# Side-chain substitutions in a minibinder against a pyridoxamine 5'-phosphate oxidase family protein

A tryptophan on one of the target's helices marked the binding site, which extended to neighbouring strands and a lysine and arginine pair. The target was a pyridoxamine 5'-phosphate oxidase family protein, possibly a single domain of it, and the binder was a 63-residue miniprotein. All structures and binding outcomes were computed by a model, not measured.

Target sequence: MKTIEEIREFANQNPTTWLSTSVGDQPHLRAMAMWFADESGFYFHTGTQKRLSVQLKNNPKVELGFFNPGDGMGSMQMVRVTGKIEQVKDESLREKLLEDRPWLHDVFKAFPDGELFIFRIAHGEAQYWDMSLNCREKDTPPIVF

Starting binder: EKEYEKIDKSKFKGKNGFAAYALAIKLVAAESGEEPDIDDDLFDFGSFPYSEEDIKAIREALQ

Structure prediction before any mutation:
């Protein structure tokens, strides 16, 4: 059984995720990298010029899939996270993001009508899976955080 | 012919080098008024962590 701390560490080590959204009853999906996760949540960023930002503003419910394919010998691992995003407007985090990821300056220079949209999932449910849990998912409840 | 076709792919050697190359294509195309040969809705290329080597390659492509 994984703790929420171990799940966050897994996400930090495997930050590429498929992040799902909904437009009405239609799911939408894209690949993106998580920025970081800590005790305050799972943090992401995108631009306001992207469809993702519009979809999140209209429906903040998301599901994330973090996946490590392993070595092909049954060592694959997955984490699912569900929750609602909230926009992060903290100026010091915005400054740190731009310092840590300087290519974002080039992005918004090229697309000047766009702005940074930072968001997090602070509360929700997380579920870990690997082959030791195969066919036992009913006995492994999600972790509420 | 197109400005983004001049980008040297071999400069993108980091862990996320292909994504960095795709981002460079997108940015060069935007600067030159061209349509990029890169889907921008399925992948959020701005979100991936890039090495210093790949960041340098992106910026060199924009010069």
């Amino acid at each position: 059984m994984k703790t929420i701390e171990e799940i966050r560490e897994f996400a930090n080590q495997n930050p590429t995720t498929w992040l799902s959204t909904s437009v009405g009853d239609q799911p939408h999906l894209r690949a993106m990298a998580m920025w970081f996760a800590d005790e305050s949540g799972f943090y992401f960023h995108t631009g306001t010029q992207k469809r993702l930002s519009v979809q999140l503003k209209n429906n903040p419910k998301v599901e994330l899939g973090f996946f490590n394919p392993g070595d092909g010998m049954g060592s694959m691992q997955m984490v699912r996270v569900t929750g609602k995003i909230e926009q992060v407007k903290d100026e010091s985090l915005r400054e740190k993001l731009l310092e840590d990821r300087p290519w974002l300056h080039d992005v918004f220079k090229a697309f000047p009508d766009g702005e940074l949209f930072i968001f997090r999932i602070a509360h929700g449910e997380a579920q870990y899976w690997d082959m030791s849990l195969n066919c036992r998912e009913k006995d492994t409840p999600p972790i509420v955080f | 012919e197109k400005e983004y076709e001049k980008i040297d792919k071999s400069k993108f050697k980091g862990k996320n080098g292909f994504a960095a190359y795709a981002l460079a294509i997108k940015l060069v195309a935007a600067e030159s008024g061209e349509e990029p040969d890169i889907d921008d809705d399925l992948f959020d290329f701005g979100s991936f962590p890039y090495s210093e080597e790949d960041i340098k390659a992106i910026r060199e492509a924009l010069q």

In the starting model, the binder's first helix lay against target W103, D106, V107 and F111, and its second helix met P102, W103 and D106. The loop between them ran along target A31, M32 and A33 and placed acidic side chains by K50 and R51. Each mutant was made from, and compared with, the best design so far, called the incumbent. Substitutions always refer to the binder.

## 1. A30→L

Binder A30, in the first helix, packed against target F111. The prediction for A30→L was that binding deteriorated sharply, and alanine stayed. Leucine reached both A110 and F111, and binder D44 gained a salt bridge to target K50. The added contacts did not explain the loss, although a larger side chain may have crowded the two helices.

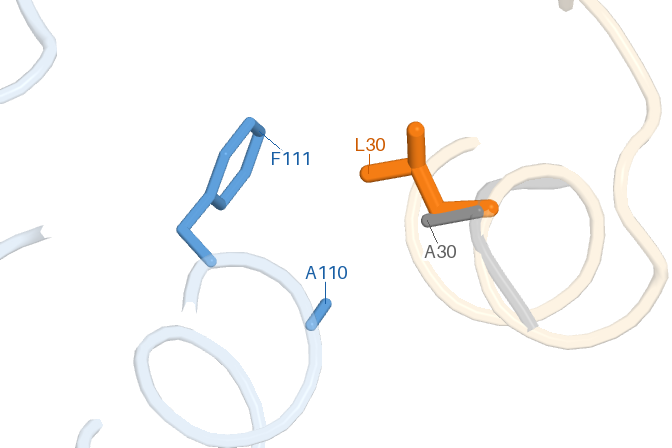
A30→L beside target A110 and F111, with the old side chain in gray, the new one in orange and target residues in blue. The close-ups each come from a single predicted structure, whose polar contacts are dashed; the description keeps to bonds found in a majority of the models.

## 2. D44→V

Binder D44, in the loop, made a backbone hydrogen bond with target A31, packed on M32 and hydrogen-bonded to T46. With D44→V, predicted affinity fell, and the mutant was dropped. Valine kept the A31 and M32 contacts but lost the bond to T46. Its side chain cannot accept a hydrogen bond, which probably accounted for the decline.

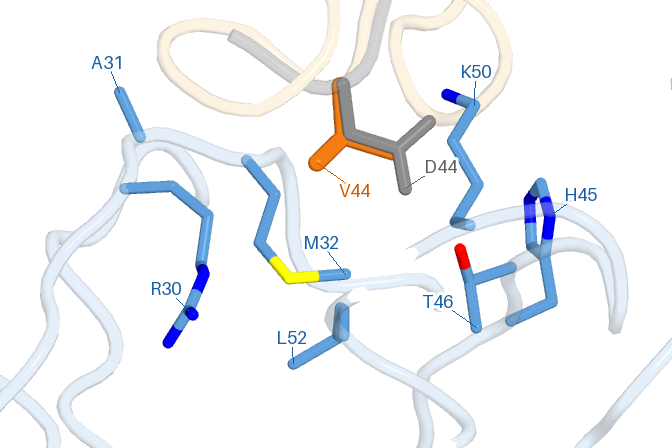
D44→V among target A31, M32, T46 and K50.

## 3. Y50→L

Binder Y50, late in the loop, rested on target W103. Against the incumbent, Y50→L was predicted to give a better binder and was carried forward. Leucine still lay on W103. Elsewhere, binder D44 formed a salt bridge with target K50, and binder R59 packed on target D106 while binder L62 let go of it. The gain may have come from these adjustments more than from position 50 itself.

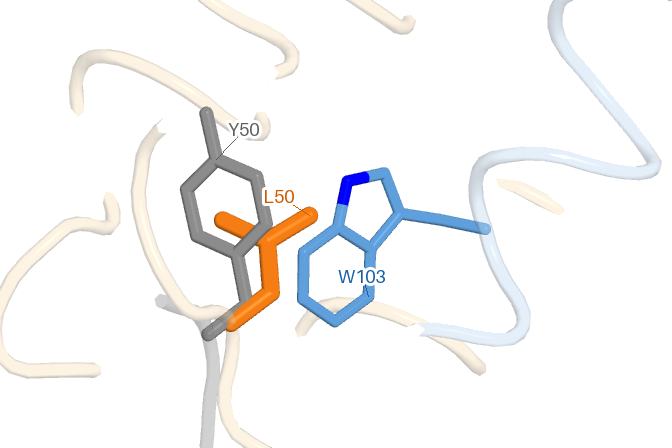
Y50→L next to target W103.

## 4. K26→L

Binder K26, in the first helix, packed on target F111 and sat near the like-charged target K50. In predicted binding, K26→L outperformed the incumbent and replaced it. Leucine only grazed F111, so relief of repulsion between the two lysines was a likelier cause than better packing.

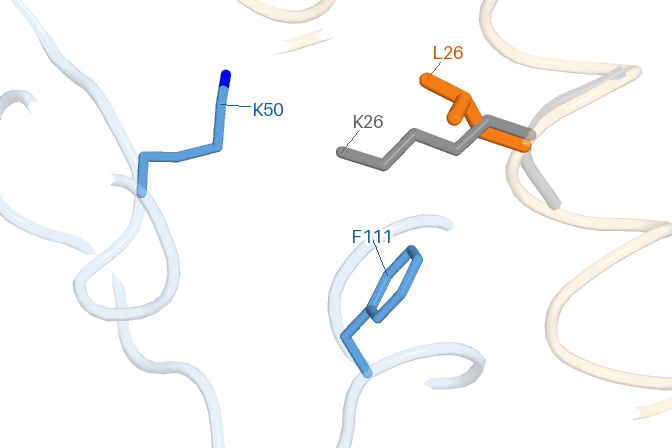
K26→L with target K50 and F111.

## 5. L50→F

Binder L50 lay against target W103. The computed result for L50→F was that binding held about steady, so leucine remained. Phenylalanine also met W103, while binder L23 gained contact with target W103 and V107, and binder L62 with D106. Neither the ring nor these additions brought an evident benefit.

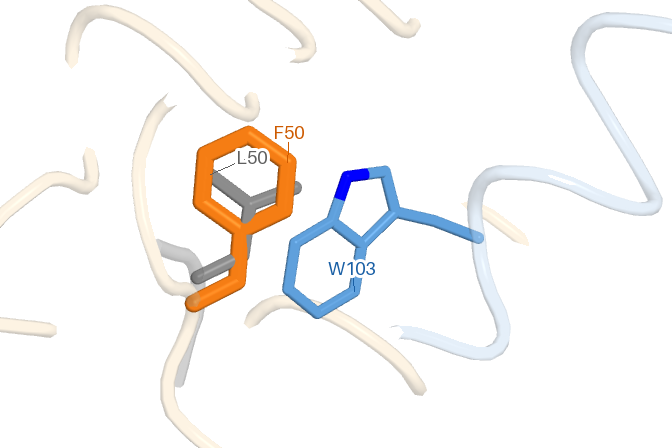
L50→F beside target W103.

## 6. L50→Y

This mutant restored the original tyrosine where binder L50 touched target W103. With L50→Y, predicted affinity was roughly preserved, and the incumbent stood. Tyrosine packed on W103, and binder L62 regained target D106. Binder D44 lost its salt bridge to target K50, and binder F48 lost target T16. Leucine's earlier advantage did not reappear with L26 present, so it may have been small or dependent on context.

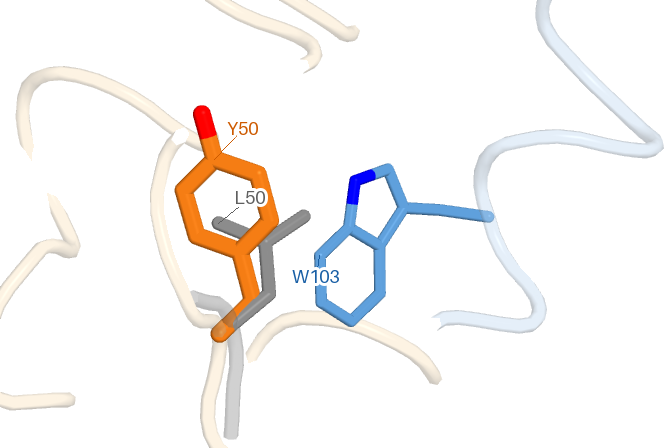
L50→Y beside target W103.

## 7. L50→P

Proline, which constrains the backbone, replaced binder L50 at target W103. L50→P was predicted to leave binding essentially unchanged and was not adopted. Binder P50 and P49 both met W103, L23 touched V107, and E31 reached A110. Binder D40 lost its backbone hydrogen bond to target K50, and binder I55 lost P102. Position 50 appeared to accept quite different shapes.

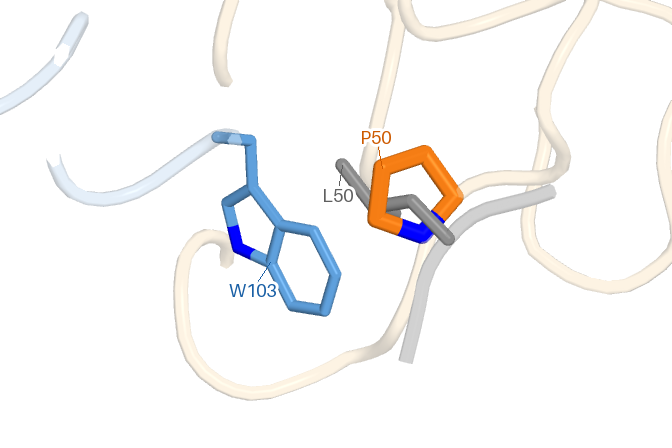
L50→P against target W103.

## 8. L27→F + F43→K + F48→G + L50→I

Binder L27 packed on target D106, V107, A110 and F111. In the loop, binder F43 touched A31, F48 touched T16, M32 and A33, and L50 touched W103. In predicted binding, this set fell far below the incumbent and was discarded. The model could not place the mutant with confidence, so no new contacts could be assigned. Removing two aromatic side chains from the loop was a plausible cause, but no substitution was isolated.

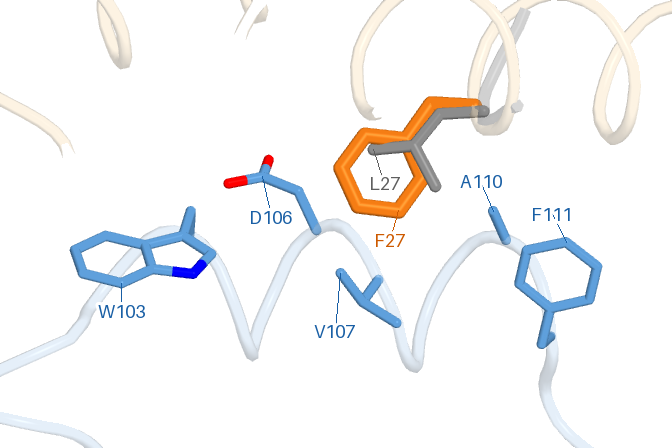
L27→F, with the mutant laid onto the earlier design's pose, near target W103, D106, V107, A110 and F111.

## 9. I7→V + F18→W + G46→S + I55→V

Binder I7 and F18 had no persistent contact with the target. Binder G46, in the loop, made a backbone hydrogen bond to target W103, and I55, in the second helix, packed on P102 and W103. The prediction for this set was that binding improved, and all four substitutions were carried forward.

Binder V7 and W18 still made no lasting contact, S46 kept the backbone bond, and V55 retained W103 but not P102. Binder L23 gained contact with target V107. These small shifts did not clearly explain the gain, and no single substitution could be credited.

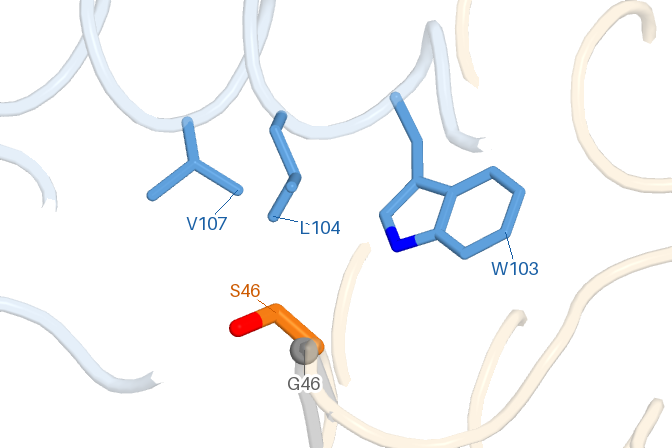
G46→S near target W103, L104 and V107.

## 10. L23→A

Binder L23, in the first helix, packed on target V107. With L23→A, predicted affinity dropped steeply, and leucine was retained. Alanine made no lasting contact, and a new salt bridge from binder D39 to target R51 did not compensate. The methyl group was probably too short to cover this hydrophobic patch.

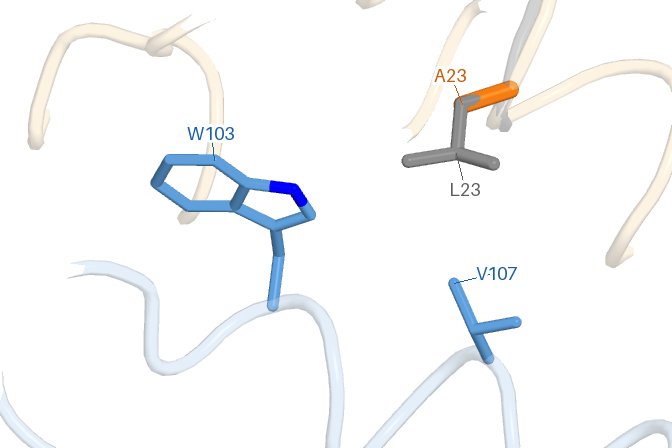
L23→A opposite target W103 and V107.

## 11. L62→E

Binder L62, near the end of the second helix, only brushed target D106. L62→E was predicted to give a comparable binder and was not kept. Glutamate packed on D106, bringing two negative charges together. The lack of a clear penalty suggested a peripheral position where water could screen the charges.

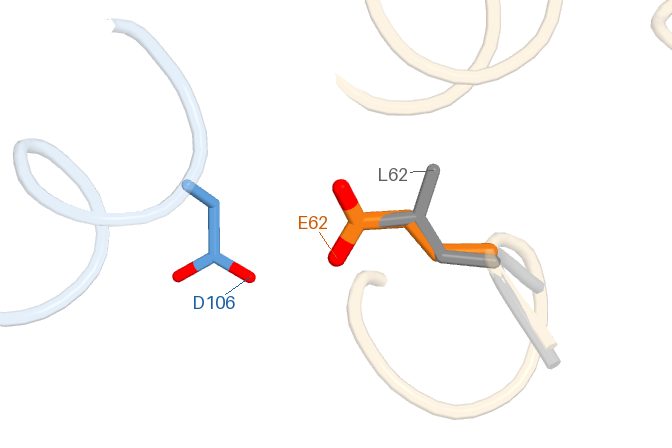
L62→E near target D106.

## 12. L23→F + A30→G + D41→F + L62→P

Binder L23 packed on target V107, A30 touched F111, D41 packed and formed a salt bridge with R51, and L62 grazed D106. The set greatly underperformed the incumbent in predicted binding and was dropped.

Binder F23 met target D106 and V107, but G30, F41 and P62 held no steady contacts, and binder L27 lost D106, V107 and A110. New contacts from binder L26 to target F111, D37 to R51 and I38 to Q49 did not offset this. The first helix may have shifted, and glycine and proline can both destabilize helices, but the causes could not be separated.

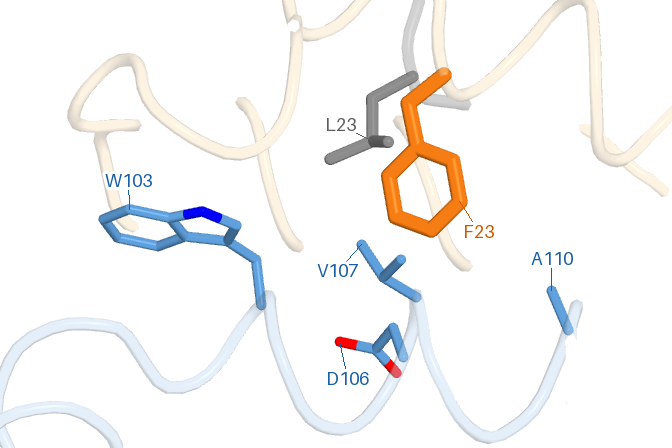
L23→F among target W103, D106, V107 and A110.

## 13. L23→M

Methionine replaced binder L23 at its contact with target V107. The computed result for L23→M was that binding deteriorated, and the incumbent stood. Methionine touched W103 and V107 only lightly. Together with the larger loss for alanine, this suggested that the patch needed both nonpolar bulk and a close fit, which branched leucine supplied better than a flexible chain.

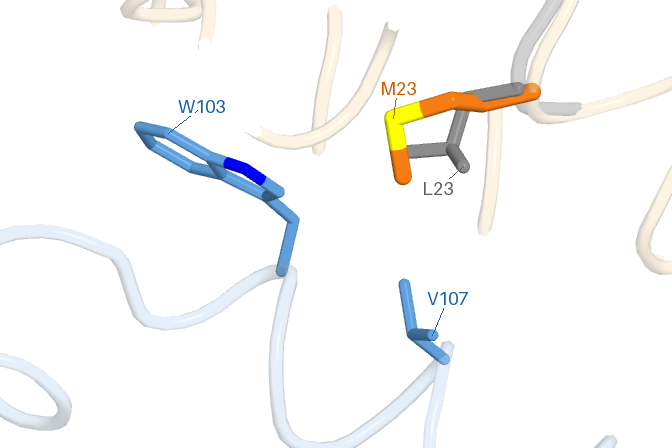
L23→M opposite target W103 and V107.

## 14. L27→F + L42→I + S47→A + L50→M

Binder L27 covered target D106, V107, A110 and F111, and L42 made a backbone hydrogen bond with A31. Binder S47 hydrogen-bonded to the A33 backbone and, through its own backbone, to R101, while L50 lay on W103. With these substitutions, predicted affinity fell a long way, and none was kept.

Binder F27, I42 and M50 held the same partners. A47 kept the R101 bond and packed on M32 but lost the A33 bond, and binder L23 lost target V107. The missing hydroxyl or crowding by F27 could have been responsible. Both mutants carrying F27 fared badly, though neither tested it alone.

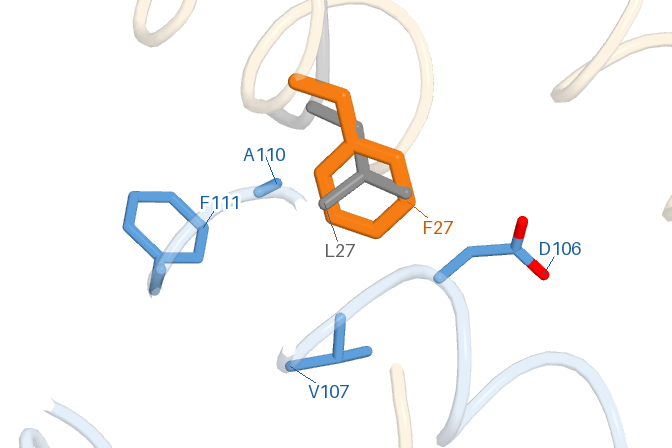
L27→F against target D106, V107, A110 and F111.

## 15. L27→R + D40→E + D41→S + D44→E

Binder L27 lay on the target helix and F111. Binder D40 packed on target K50 and bonded to it through the backbone, D41 formed a salt bridge with R51, and D44 engaged A31, M32, T46 and K50. This set was predicted to give a much poorer binder and was discarded.

Binder R27 formed a salt bridge with target D106 but left V107 and F111 and approached the like-charged K109. E40 exchanged its backbone bond for a salt bridge to K50, S41 lost the R51 salt bridge, and E44 kept its partners and added L52. Binder S47 gained packing on target A33, while binder A30 lost F111. The new ion pairs apparently could not make up for the lost contacts, although no one substitution could be blamed.

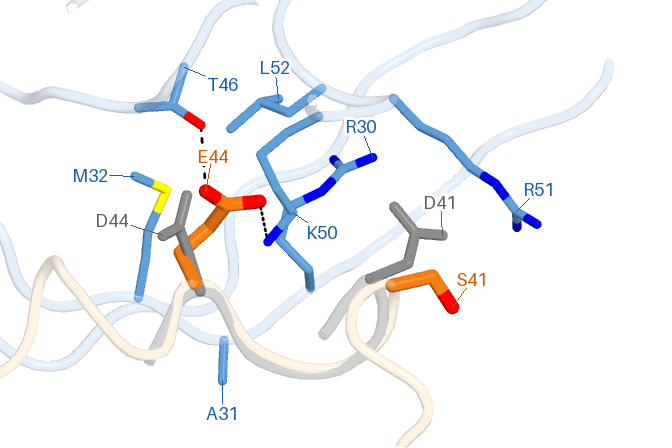
D44→E and D41→S near target A31, M32, T46, K50, R51 and L52.

## 16. L27→I

Binder L27 spanned target D106, V107, A110 and F111. In predicted binding, L27→I roughly matched the incumbent, which was retained. Isoleucine kept all but F111, and binder L23 lost contact with target V107. An aliphatic side chain of the same size seemed to serve about equally well.

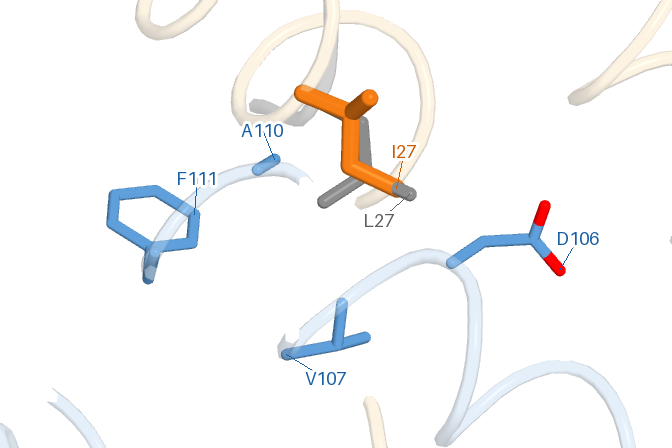
L27→I against target D106, V107, A110 and F111.

## 17. L50→F

Phenylalanine again replaced binder L50 at target W103, now in the incumbent from mutant 9. The prediction was that binding held about steady, and leucine stayed. F50 packed on W103. Binder L42 gained contact with the target's W18, S47 with M32 and L62 with D106, while binder D40 stopped packing on target K50. Once more, added contacts brought no clear advantage.

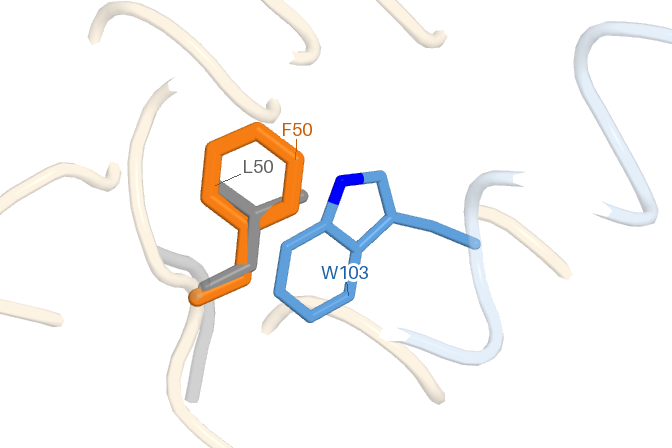
L50→F next to target W103.

## The resulting design

The best design was mutant 9, which carried I7→V + F18→W + K26→L + G46→S + Y50→L + I55→V. It was predicted to bind far better than the starting design, and its interface was modelled with confidence.

Final binder: EKEYEKVDKSKFKGKNGWAAYALAILLVAAESGEEPDIDDDLFDFSSFPLSEEDVKAIREALQ

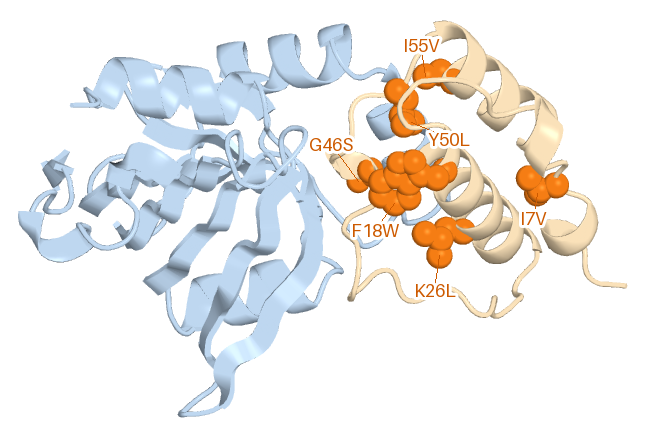
The final complex, with the target in pale blue, the binder in pale orange and side chains that differ from the start as orange spheres.

## What the predictions favor

Against the target helix bearing V107 and the adjacent F111, the predictions favored closely fitted nonpolar side chains: leucine at binder position 23, leucine or isoleucine at 27, and a small alanine at 30. Leucine was preferred to lysine at 26, probably because target K50 lay nearby.

Along the target strands, the favored loop paired the backbones of binder L42 and D44 with target A31, and the D44 carboxylate engaged T46 and K50. Binder D41 met R51, S47 bonded to A33 and R101, and F43 and F48 supplied aromatic packing. These last four were changed only in combinations, so their individual importance remained uncertain.

Target W103 was held by the backbone of binder S46 and the side chains at 50 and 55, while binder R59 engaged P102 and D106. Position 50 tolerated leucine, phenylalanine, tyrosine and proline, and position 62 tolerated glutamate.

The predictions argued against alanine or methionine at 23, leucine at 30, a positive charge at 26 and valine at 44. With less certainty, they also disfavored an aromatic or charged side chain at 27.